Q: The target is an aromatic ring hydroxylase from Archangiaceae, possibly a single domain of it.
Target sequence: MSVRESIADLVARYAWAYDTRDWDALIACFTPDASLTLRVTGGDLVGPFRGHAEIMRLMRDSAAAQDDRRRHVCTNLVVDLSGPGAATARSYLTLISVRDGRLDVLSTGTYTDEVVQAGESWRLRSRHIELDLPSDGRRPR
Starting binder, the first template: DDDDDDDIFSSYEDALEILRFFLRILLKLLPKNSPQRREFVRRIREAIENGDSLVDVIFIVGDYLDF

The predicted pose of the binder on its target:
Amino acid sequence: MSVRESIADLVARYAWAYDTRDWDALIACFTPDASLTLRVTGGDLVGPFRGHAEIMRLMRDSAAAQDDRRRHVCTNLVVDLSGPGAATARSYLTLISVRDGRLDVLSTGTYTDEVVQAGESWRLRSRHIELDLPSDGRRPR
Amino acid sequence: DDDDDDDIFSSYEDALEILRFFLRILLKLLPKNSPQRREFVRRIREAIENGDSLVDVIFIVGDYLDF
């Protein structure tokens, strides 16, 4: 499997893991010292959330606060190698939600990732989530 | 853990901790003076005034979370 294919797989595994609430798979996507940041464009930076414990609290608790079926659709992956076992990955995020017989696009944005190789696997050292607008929280429940 | 309305929360205190944590995040994430922040605050206030459950308030918060 090429470096690009392995990094594409990592980006996909993150989305699958969150959407299926597979927390073991999700924690495996991150290095132990990973960081996560988030911003709505034009607003303040949220984070960093650092390390497995803080990141996984964020993920598990956010999923627990959600009663819809979500699909994190990641596309337009660009990988730029930055050295041996290191790369930047950029992708588009489209977040789709299904609730009460409706299918809605909740948000769009980008992931900007620093990824590192650990053995034969690649992991996120950092992920920045840039959201174009906040999720559409006004839709009926 | 006696909260029958909360299949995904182990206790009332766990639910409150989740709510407090994400309220802090959303008040930073949602730009001041933005319509999205005003609508979020309006939804929370309305839920409290209507006597909605803690779980219902948490699901309002979850609509704005995107990781």
């Amino acid at each position: 499997m090429s470096v690009r294919e392995s990094i594409a797989d990592l980006v996909a595994r993150y989305a699958w893991a969150y959407d299926t609430r597979d927390w073991d798979a999700l924690i495996a996507c991150f290095t132990p010292d990973a960081s996560l940041t988030l911003r709505v464009t034009g607003g303040d930076l949220v984070g960093p959330f650092r390390g497995h414990a803080e990141i996984m609290r964020l993920m598990r608790d956010s999923a627990a606060a959600q009663d819809d079926r979500r699909r994190h659709v990641c596309t337009n992956l660009v990988v730029d190698l930055s050295g041996p076992g290191a790369a930047t990955a950029r992708s588009y995020l489209t977040l789709i939600s299904v609730r009460d017989g409706r299918l809605d696009v909740l948000s769009t944005g980008t992931y900007t990732d620093e990824v590192v190789q650990a053995g034969e696997s690649w992991r996120l050292r950092s992920r920045h989530i840039e959201l174009d607008l906040p999720s559409d929280g006004r839709r009926p429940r | 853990d006696d909260d029958d309305d909360d299949d995904i929360f182990s206790s009332y205190e766990d639910a409150l901790e989740i709510l407090r944590f994400f309220l802090r995040i959303l008040l930073k994430l949602l730009p001041k003076n933005s319509p999205q922040r005003r609508e979020f605050v309006r939804r929370i206030r309305e839920a409290i005034e209507n006597g909605d459950s803690l779980v219902d308030v948490i699901f309002i918060v979850g609509d704005y979370l995107d990781f």
All structures and binding outcomes here come from computation; none was measured. If you tried Phe22Tyr + Gln36Leu + Asp63Asn in the binder, what outcome for binding would you anticipate?

A: A decline, and a large one by prediction, so the template stays. On helix 2, Phe22 touches the target's Leu58, Asp61 and Ser62. On helix 3, Gln36 rests against Pro134. On helix 4, Asp63 forms a salt bridge with Arg99, though it also sits near the target's Asp67, a like charge. With all three changed, the model settles on no reliable pose, so there are no new contacts to read. One possible factor is that Asn63 has no charge with which to pair Arg99, but the trio can't be separated.

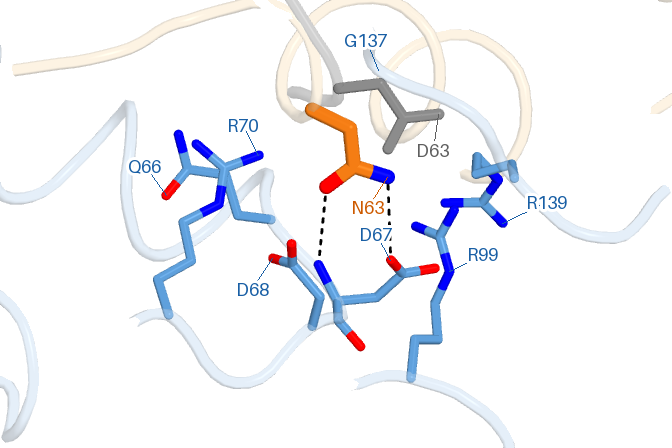
Close-up of Asp63Asn, with the old side chain in gray, the new one in orange and target residues in blue, among them Asp67, Arg99 and Gly137. Each close-up shows one of several predicted models, with close polar atoms joined by dashes; some don't hold up in repeat predictions, and the text doesn't count them.

Q: Would Leu65Ile + Asp66Phe be a step backward for this binder?

A: No, a step forward: predicted binding improves, and both substitutions enter the template. They sit in the loop after helix 4. Asp66 hydrogen-bonds to the target's Ser107 but otherwise lies against Leu95 and Leu131, which offer a charge nothing. Phe66 reaches Val40, Leu106, Ser107, Leu131 and Pro134, and its backbone now bonds to Ser107. Ile65 still touches Ser62 and keeps a backbone hydrogen bond to Arg70, losing the one to Gln66. The likely reason is that a large aromatic suits this mostly greasy patch better than a charged side chain does, though the two changes were made together.

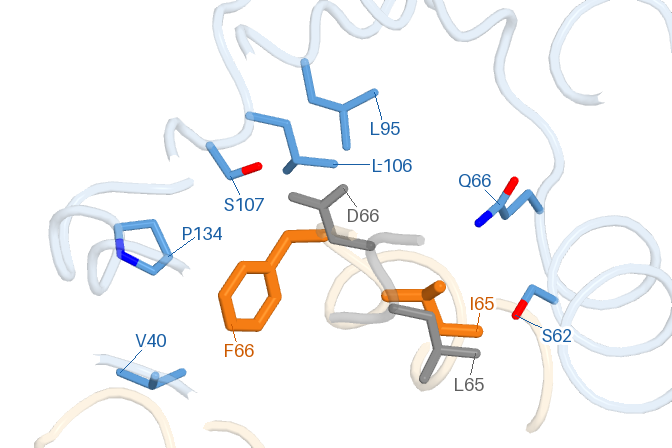
Close-up of Asp66Phe and Leu65Ile, with the target's Val40, Leu95, Leu106, Ser107 and Pro134 among the residues drawn.

Q: With Ile65 and Phe66 now in the template, what's the binding verdict on Phe59Asn + Phe67Val?

A: Unfavorable: weaker binding is predicted, and the template is unchanged. Phe59, on helix 4, lies against the target's Ala65, Gln66, Asp67 and Arg141; Asn59 keeps only Asp67. Phe67, in the end loop, touches Leu38, Leu58, Ile129 and Leu131. Val67 gives up most of that but contacts Tyr18, Leu58 and Met59, while its backbone bonds to Tyr14 and Tyr111 instead of His72. With losses and gains on both sides, the contacts don't show which substitution does the harm.

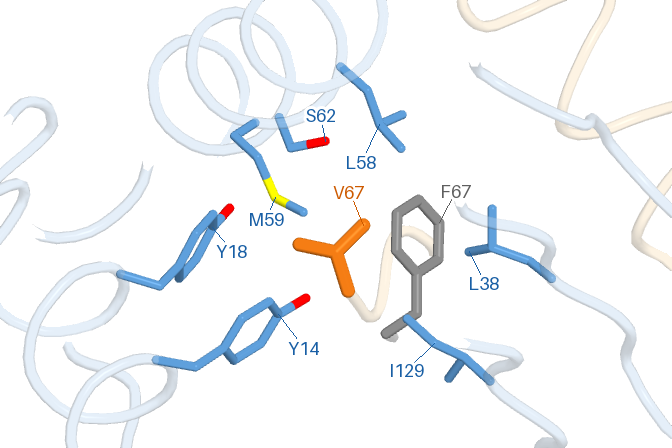
Close-up of Phe67Val, with the target's Tyr14, Tyr18, Leu38, Leu58, Met59 and Ile129 among the residues drawn.

Q: Is Ile8Leu + Phe21Ala + Leu29Gln an upgrade?

A: No, a downgrade, with a large predicted loss, and the template holds. Phe21, on helix 2, touches the target's Phe49, Arg57, Leu58 and Asp61; Ala21 has no steady contact at all. Leu29, further along that helix, sits against Leu38, Arg39, Val40 and Val46, and Gln29 keeps all but Arg39. Ile8, on helix 1, only grazes Ala64, and Leu8 loses even that. A plausible cause is the hole left when a large ring becomes a methyl group, but the polar Gln29 among greasy neighbors may contribute too.

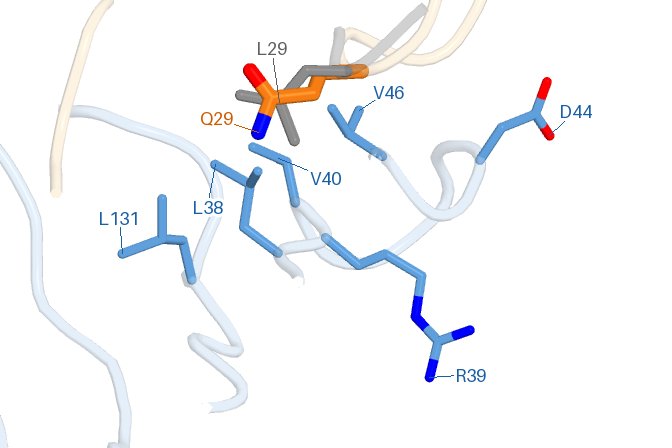
Close-up of Leu29Gln, with the target's Leu38, Arg39, Val40 and Val46 among the residues drawn.

Q: If you tried Ile58Arg + Asp63Gln in the binder, what outcome for binding would you anticipate?

A: A decline, according to the model, leaving the template as it was. Both positions are on helix 4. Ile58 touches the target's Ala65, and Arg58 still does. In this template Asp63 forms salt bridges with Arg99 and Arg141; Gln63 merely skims Arg70, Arg99 and Leu106. The loss probably owes something to those bridges, since glutamine is polar but uncharged, though Ile58Arg can't be excluded as a contributor.

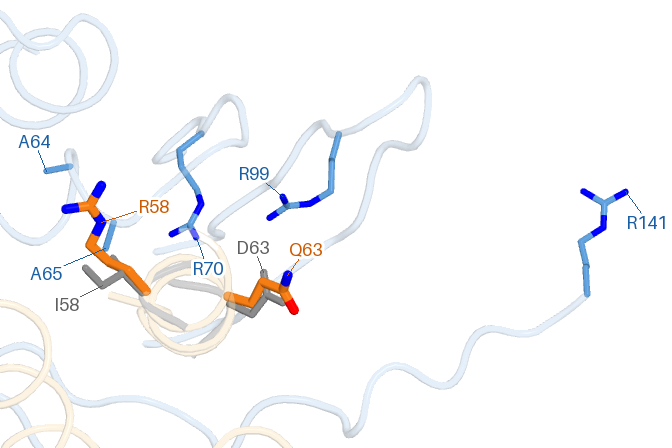
Close-up of Asp63Gln and Ile58Arg, with the target's Ala65, Arg70, Arg99 and Arg141 among the residues drawn.

Q: Would Phe22Leu + Ile25Val + Phe67Val be a step backward for this binder?

A: No, a step forward: stronger binding is predicted, and all three join the template. On helix 2, Leu22 keeps Phe22's contacts with the target's Asp61 and Ser62 but drops Leu58, while Val25 still touches Phe49, as Ile25 did. Val67 trades Leu38, Ile129 and Leu131 for Tyr18 and Met59, keeps Leu58, and its backbone bonds to Tyr14 and Tyr111. Phe67Val made the same exchange beside Phe59Asn, in a pair predicted to weaken binding, so its contacts alone don't explain the gain. The credit belongs to the set.

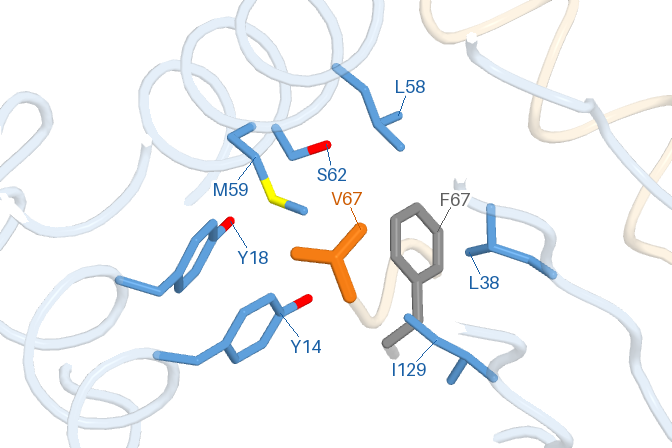
Close-up of Phe67Val, with the target's Tyr14, Tyr18, Leu58, Met59 and Ser62 among the residues drawn.

Q: The template now also carries Leu22, Val25 and Val67. What's the binding verdict on Glu46Met + Ile58Leu + Gly62Leu?

A: Unfavorable: much weaker binding is expected, so none of these is kept. Glu46, on helix 3, has no steady target contact before or after. On helix 4, Ile58 touches the target's Ala65, but Leu58 doesn't. Gly62 has no side chain, and its backbone hydrogen-bonds to Gln66 and Arg70; Leu62 loses both bonds and rests against Ala65 instead. Perhaps the added bulk at 62 keeps the backbone from its partners, though Ile58Leu changed at the same time.

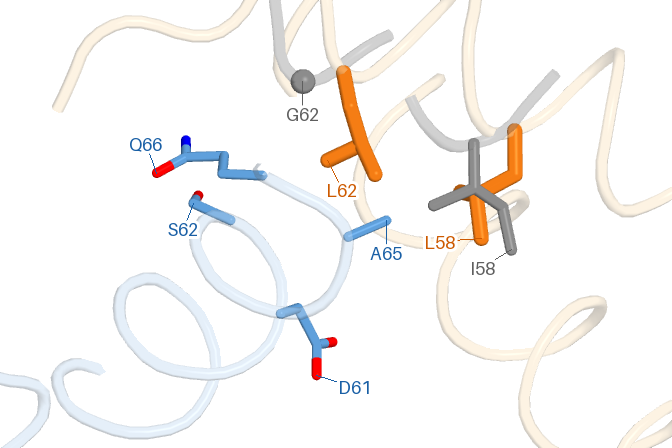
Close-up of Gly62Leu and Ile58Leu, with the target's Asp61, Ser62, Ala65 and Gln66 drawn.

Q: Is Glu39Tyr + Asp63Ile an upgrade?

A: No, a downgrade, and by prediction a severe one; the template stands. Glu39, on helix 3, forms a salt bridge with the target's Arg138, while Tyr39 makes no steady contact. Asp63 bridges Arg99 and Arg139, while Ile63 only grazes Ala65 and Arg70. The whole binder also shifts in the model, and Gln36 loses its hold on Pro134. The likely reason is that two negative charges facing arginines are gone, and neither replacement can pair with them.

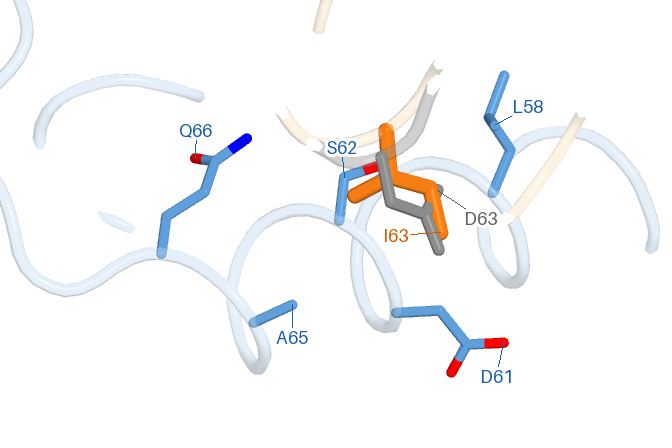
Close-up of Asp63Ile, the old binder laid onto the new pose, with the target's Leu58, Asp61, Ser62, Ala65 and Gln66 drawn.

Q: If you tried Asp6Lys + Ile18Thr in the binder, what outcome for binding would you anticipate?

A: Essentially no change is predicted, and the template isn't replaced. Position 6, on helix 1, has no steady target contact with either residue, even though the charge flips. Ile18, on helix 2, touches the target's Asp61, and Thr18 does the same. Presumably a smaller, more polar side chain is tolerated there because that one contact survives.

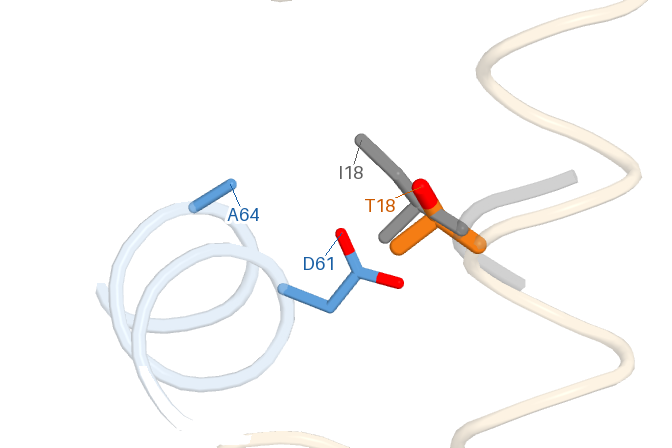
Close-up of Ile18Thr, with the target's Asp61 and Ala64 drawn.

Q: Would Ile18Thr + Leu19Phe + Phe59Asn be a step backward for this binder?

A: No, more like standing still in the predictions, so the template remains. Thr18 again keeps the touch on the target's Asp61, and position 19, also on helix 2, meets nothing on the target either way. Phe59 lies against Ala65, Gln66 and Asp67, of which Asn59 keeps only Asp67. Losing the ring's other contacts seems to cost little in this template, perhaps because polar Asn suits a place beside a charged residue.

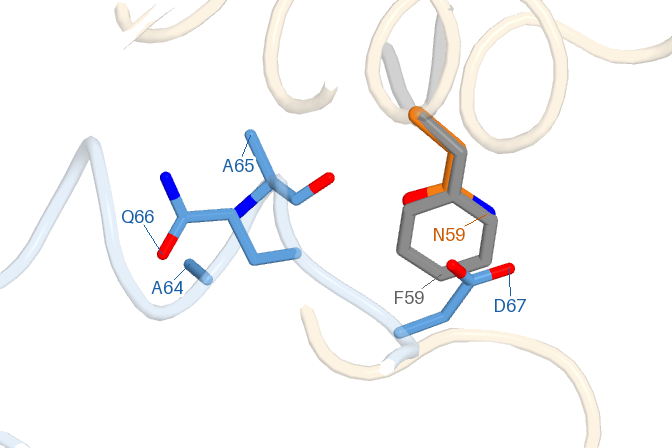
Close-up of Phe59Asn, with the target's Ala64, Ala65, Gln66 and Asp67 drawn.

Q: What's the binding verdict on Ile18Thr + Leu26Ala + Glu49Ala?

A: Indifferent: no real change is predicted, and the template carries on. Thr18 still meets the target's Asp61. Leu26, on helix 2, and Glu49, on helix 3, have no steady target contact, and neither do the alanines. Trimming side chains that don't reach the target would be expected to matter little to the interface, although the contacts say nothing about the binder's own stability.

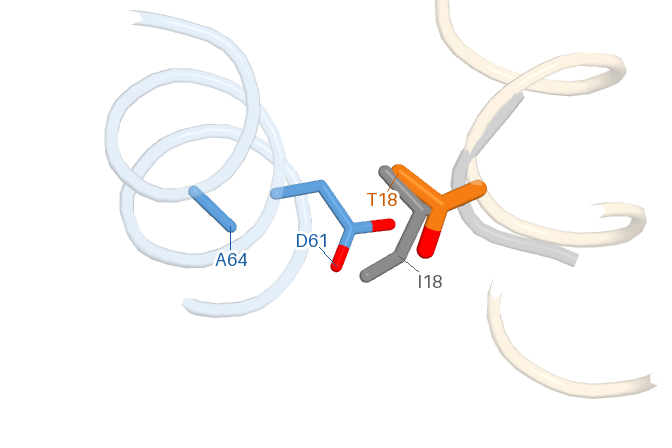
Close-up of Ile18Thr, alongside the target's Asp61 and Ala64.

Q: Is Asp4Glu + Ile48Val + Glu49Ala an upgrade?

A: No, more of a sidegrade: predicted binding is about level, and the template is kept. Position 4 is on helix 1, while 48 and 49 are on helix 3. None has a steady target contact before or after. Asp4Glu keeps its charge and Ile48Val stays greasy, so a flat result is unsurprising.

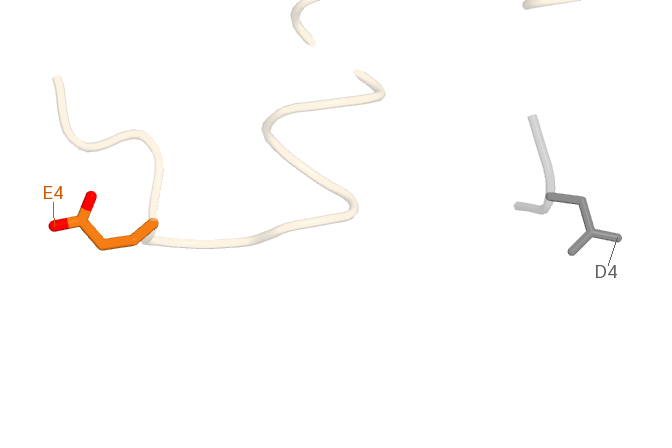
Close-up of Asp4Glu, the old binder laid onto the new pose, with no target residue near enough to be drawn.

Q: If you tried Glu39Lys + Asp63Arg + Ile65Arg in the binder, what outcome for binding would you anticipate?

A: A decline in predicted binding, so the template persists. Glu39 loses its salt bridge with the target's Arg138, and Lys39 just brushes Asp136. Asp63 gives up its bridges to Arg99 and Arg139; Arg63 gains one with Asp67 but now crowds Arg99 with a like charge. Arg65 touches Leu106, yet its backbone no longer bonds to Gln66 and Arg70. The probable problem is added positive charge facing a surface already rich in arginine, though the three shares can't be told apart.

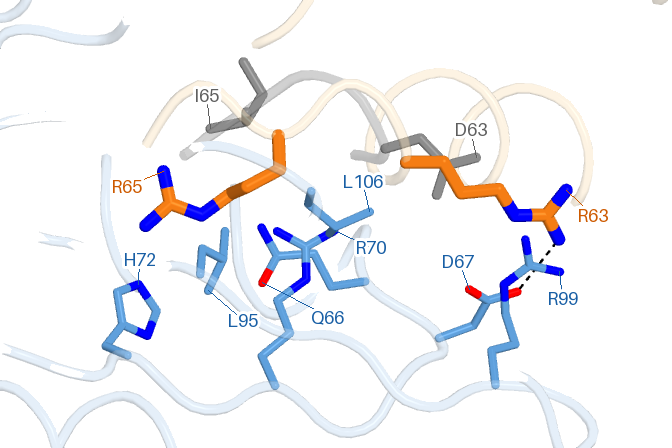
Close-up of Ile65Arg and Asp63Arg, with the target's Gln66, Asp67, Arg70, Arg99 and Leu106 among the residues drawn.

Q: Would Phe9Tyr + Phe59Asn be a step backward for this binder?

A: No, it looks like standing still: the predicted change is negligible and the template stays put. Phe9, in the loop after helix 1, touches the target's Ala64, a contact Tyr9 doesn't hold steadily. Asn59 again gives up Ala65 and Gln66 but keeps Asp67, this time with a hydrogen bond to it. That bond may help offset the lost ring contacts.

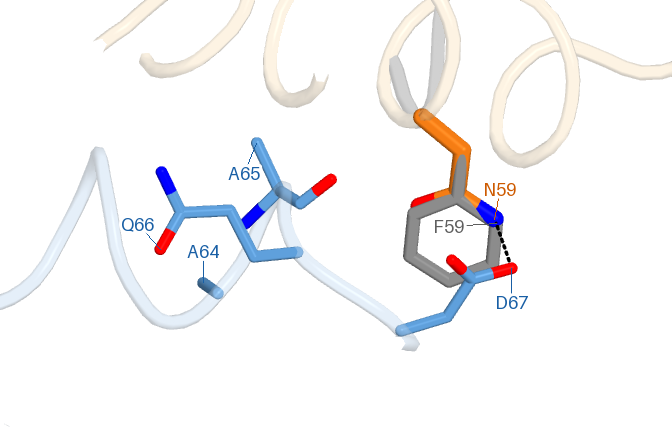
Close-up of Phe59Asn, set against the target's Ala64, Ala65, Gln66 and Asp67.

Q: What's the binding verdict on Ile18Thr + Arg37His?

A: Indifferent: the model expects no real difference, and the template is retained. Thr18 once more keeps the contact with the target's Asp61. Arg37, on helix 3, has no steady target contact, nor does His37, so the interface is essentially the same.

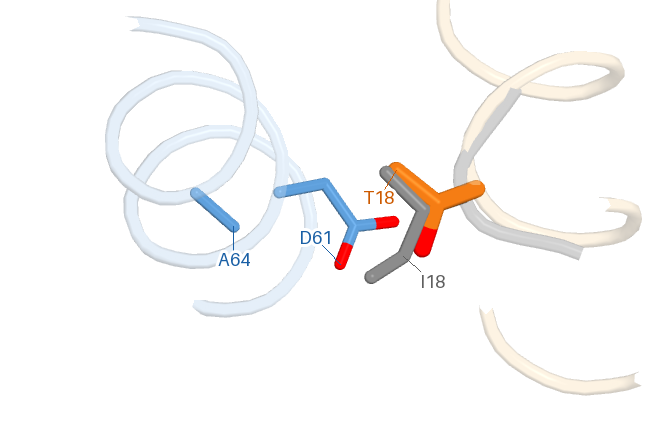
Close-up of Ile18Thr, shown with the target's Asp61 and Ala64.

Q: Is Ile18Thr + Arg38Lys an upgrade?

A: No, more of a sidegrade, with predicted binding about equal and the template unaltered. Thr18 behaves as before. Position 38, on helix 3, is away from the target with either residue, and Arg to Lys preserves the positive charge. Gln36 loses its touch on the target's Asp136, apparently at little cost.

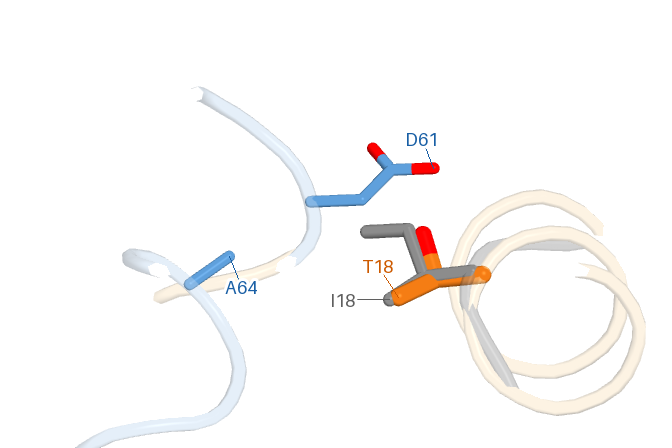
Close-up of Ile18Thr, next to the target's Asp61 and Ala64.

Q: If you tried Arg43Gly + Tyr64Glu in the binder, what outcome for binding would you anticipate?

A: A decline is predicted, and the template is left alone. Arg43, on helix 3, only skims the target's Gly137 and Arg139, and Gly43 reaches neither. Tyr64, at the end of helix 4, rests on Gly137, whereas Glu64 hydrogen-bonds to Ser135. Nearby, Asp63 gains a salt bridge with Arg70, but Gln36 loses its hydrogen bond to the backbone of Pro134. With gains and losses mixed, the contacts don't clearly account for the result.

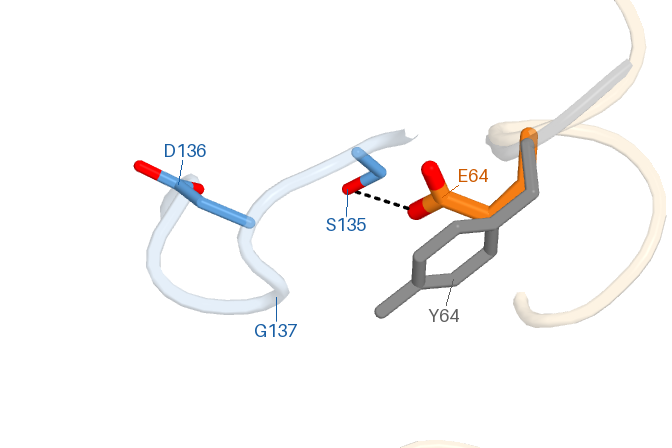
Close-up of Tyr64Glu, with the target's Ser135, Asp136 and Gly137 drawn.

Q: Would Ile58Val + Ile65Arg + Phe66Ser be a step backward for this binder?

A: Yes, binding worsens, and the predicted drop is large, so the template survives. Val58 still touches the target's Ala65, and Arg65 keeps its backbone bonds to Gln66 and Arg70. The clearest change is at 66: Phe66 touches Arg70, Leu95, Leu106, Ser107 and Leu131, while Ser66 keeps Leu131 and a hydrogen bond to Ser107. A small polar side chain probably can't fill the space a ring did, though the other two changes may add to the loss.

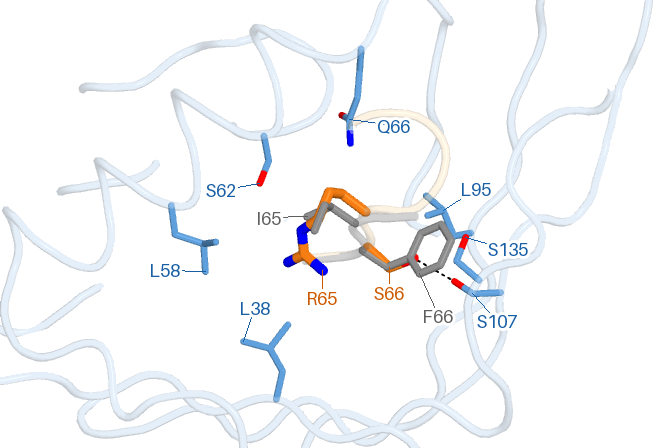
Close-up of Phe66Ser and Ile65Arg, with the target's Leu58, Gln66, Leu95 and Ser107 among the residues drawn.

Q: Which design comes out best overall?

A: The template carrying Phe22Leu, Ile25Val, Leu65Ile, Asp66Phe and Phe67Val, which is predicted to bind better than the starting binder.
Best design: DDDDDDDIFSSYEDALEILRFLLRVLLKLLPKNSPQRREFVRRIREAIENGDSLVDVIFIVGDYIFV

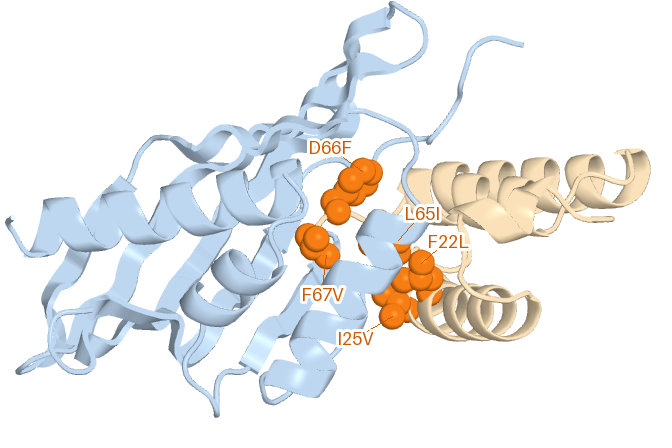
The whole final complex, target in pale blue and binder in pale orange, with the side chains that differ from the start as orange spheres.

Q: So what does this target want from a binder?

A: The predictions favor a greasy end loop, with a large aromatic at 66 against the target's Leu95, Leu106 and Leu131. Asp66 and Ser66 both belong to the poorer versions, though never as the only difference. Ile65 and Val67 work alongside Phe66, and arginine at 65 appears only in losing sets.

They also favor negative charge facing the target's arginines: Asp63 toward Arg99 and Arg139, and Glu39 toward Arg138. Asn, Gln, Ile and Arg at 63 all came in sets predicted to be worse, as did Tyr and Lys at 39, always with other changes.

On helix 2, large greasy side chains at 21 and 29 look worth keeping, while Leu22 and Val25 serve well in the best design. On helix 4, keep Ile58 and the small Gly62, with the caution that neither was tested alone.

There is freedom elsewhere. Thr18 is tolerated, as is Asn59 in the later template, and positions that don't touch the target can vary with little predicted effect. What to avoid is bulk at 62, lost negative charge at 39 or 63, and small or polar side chains where Phe66 sits.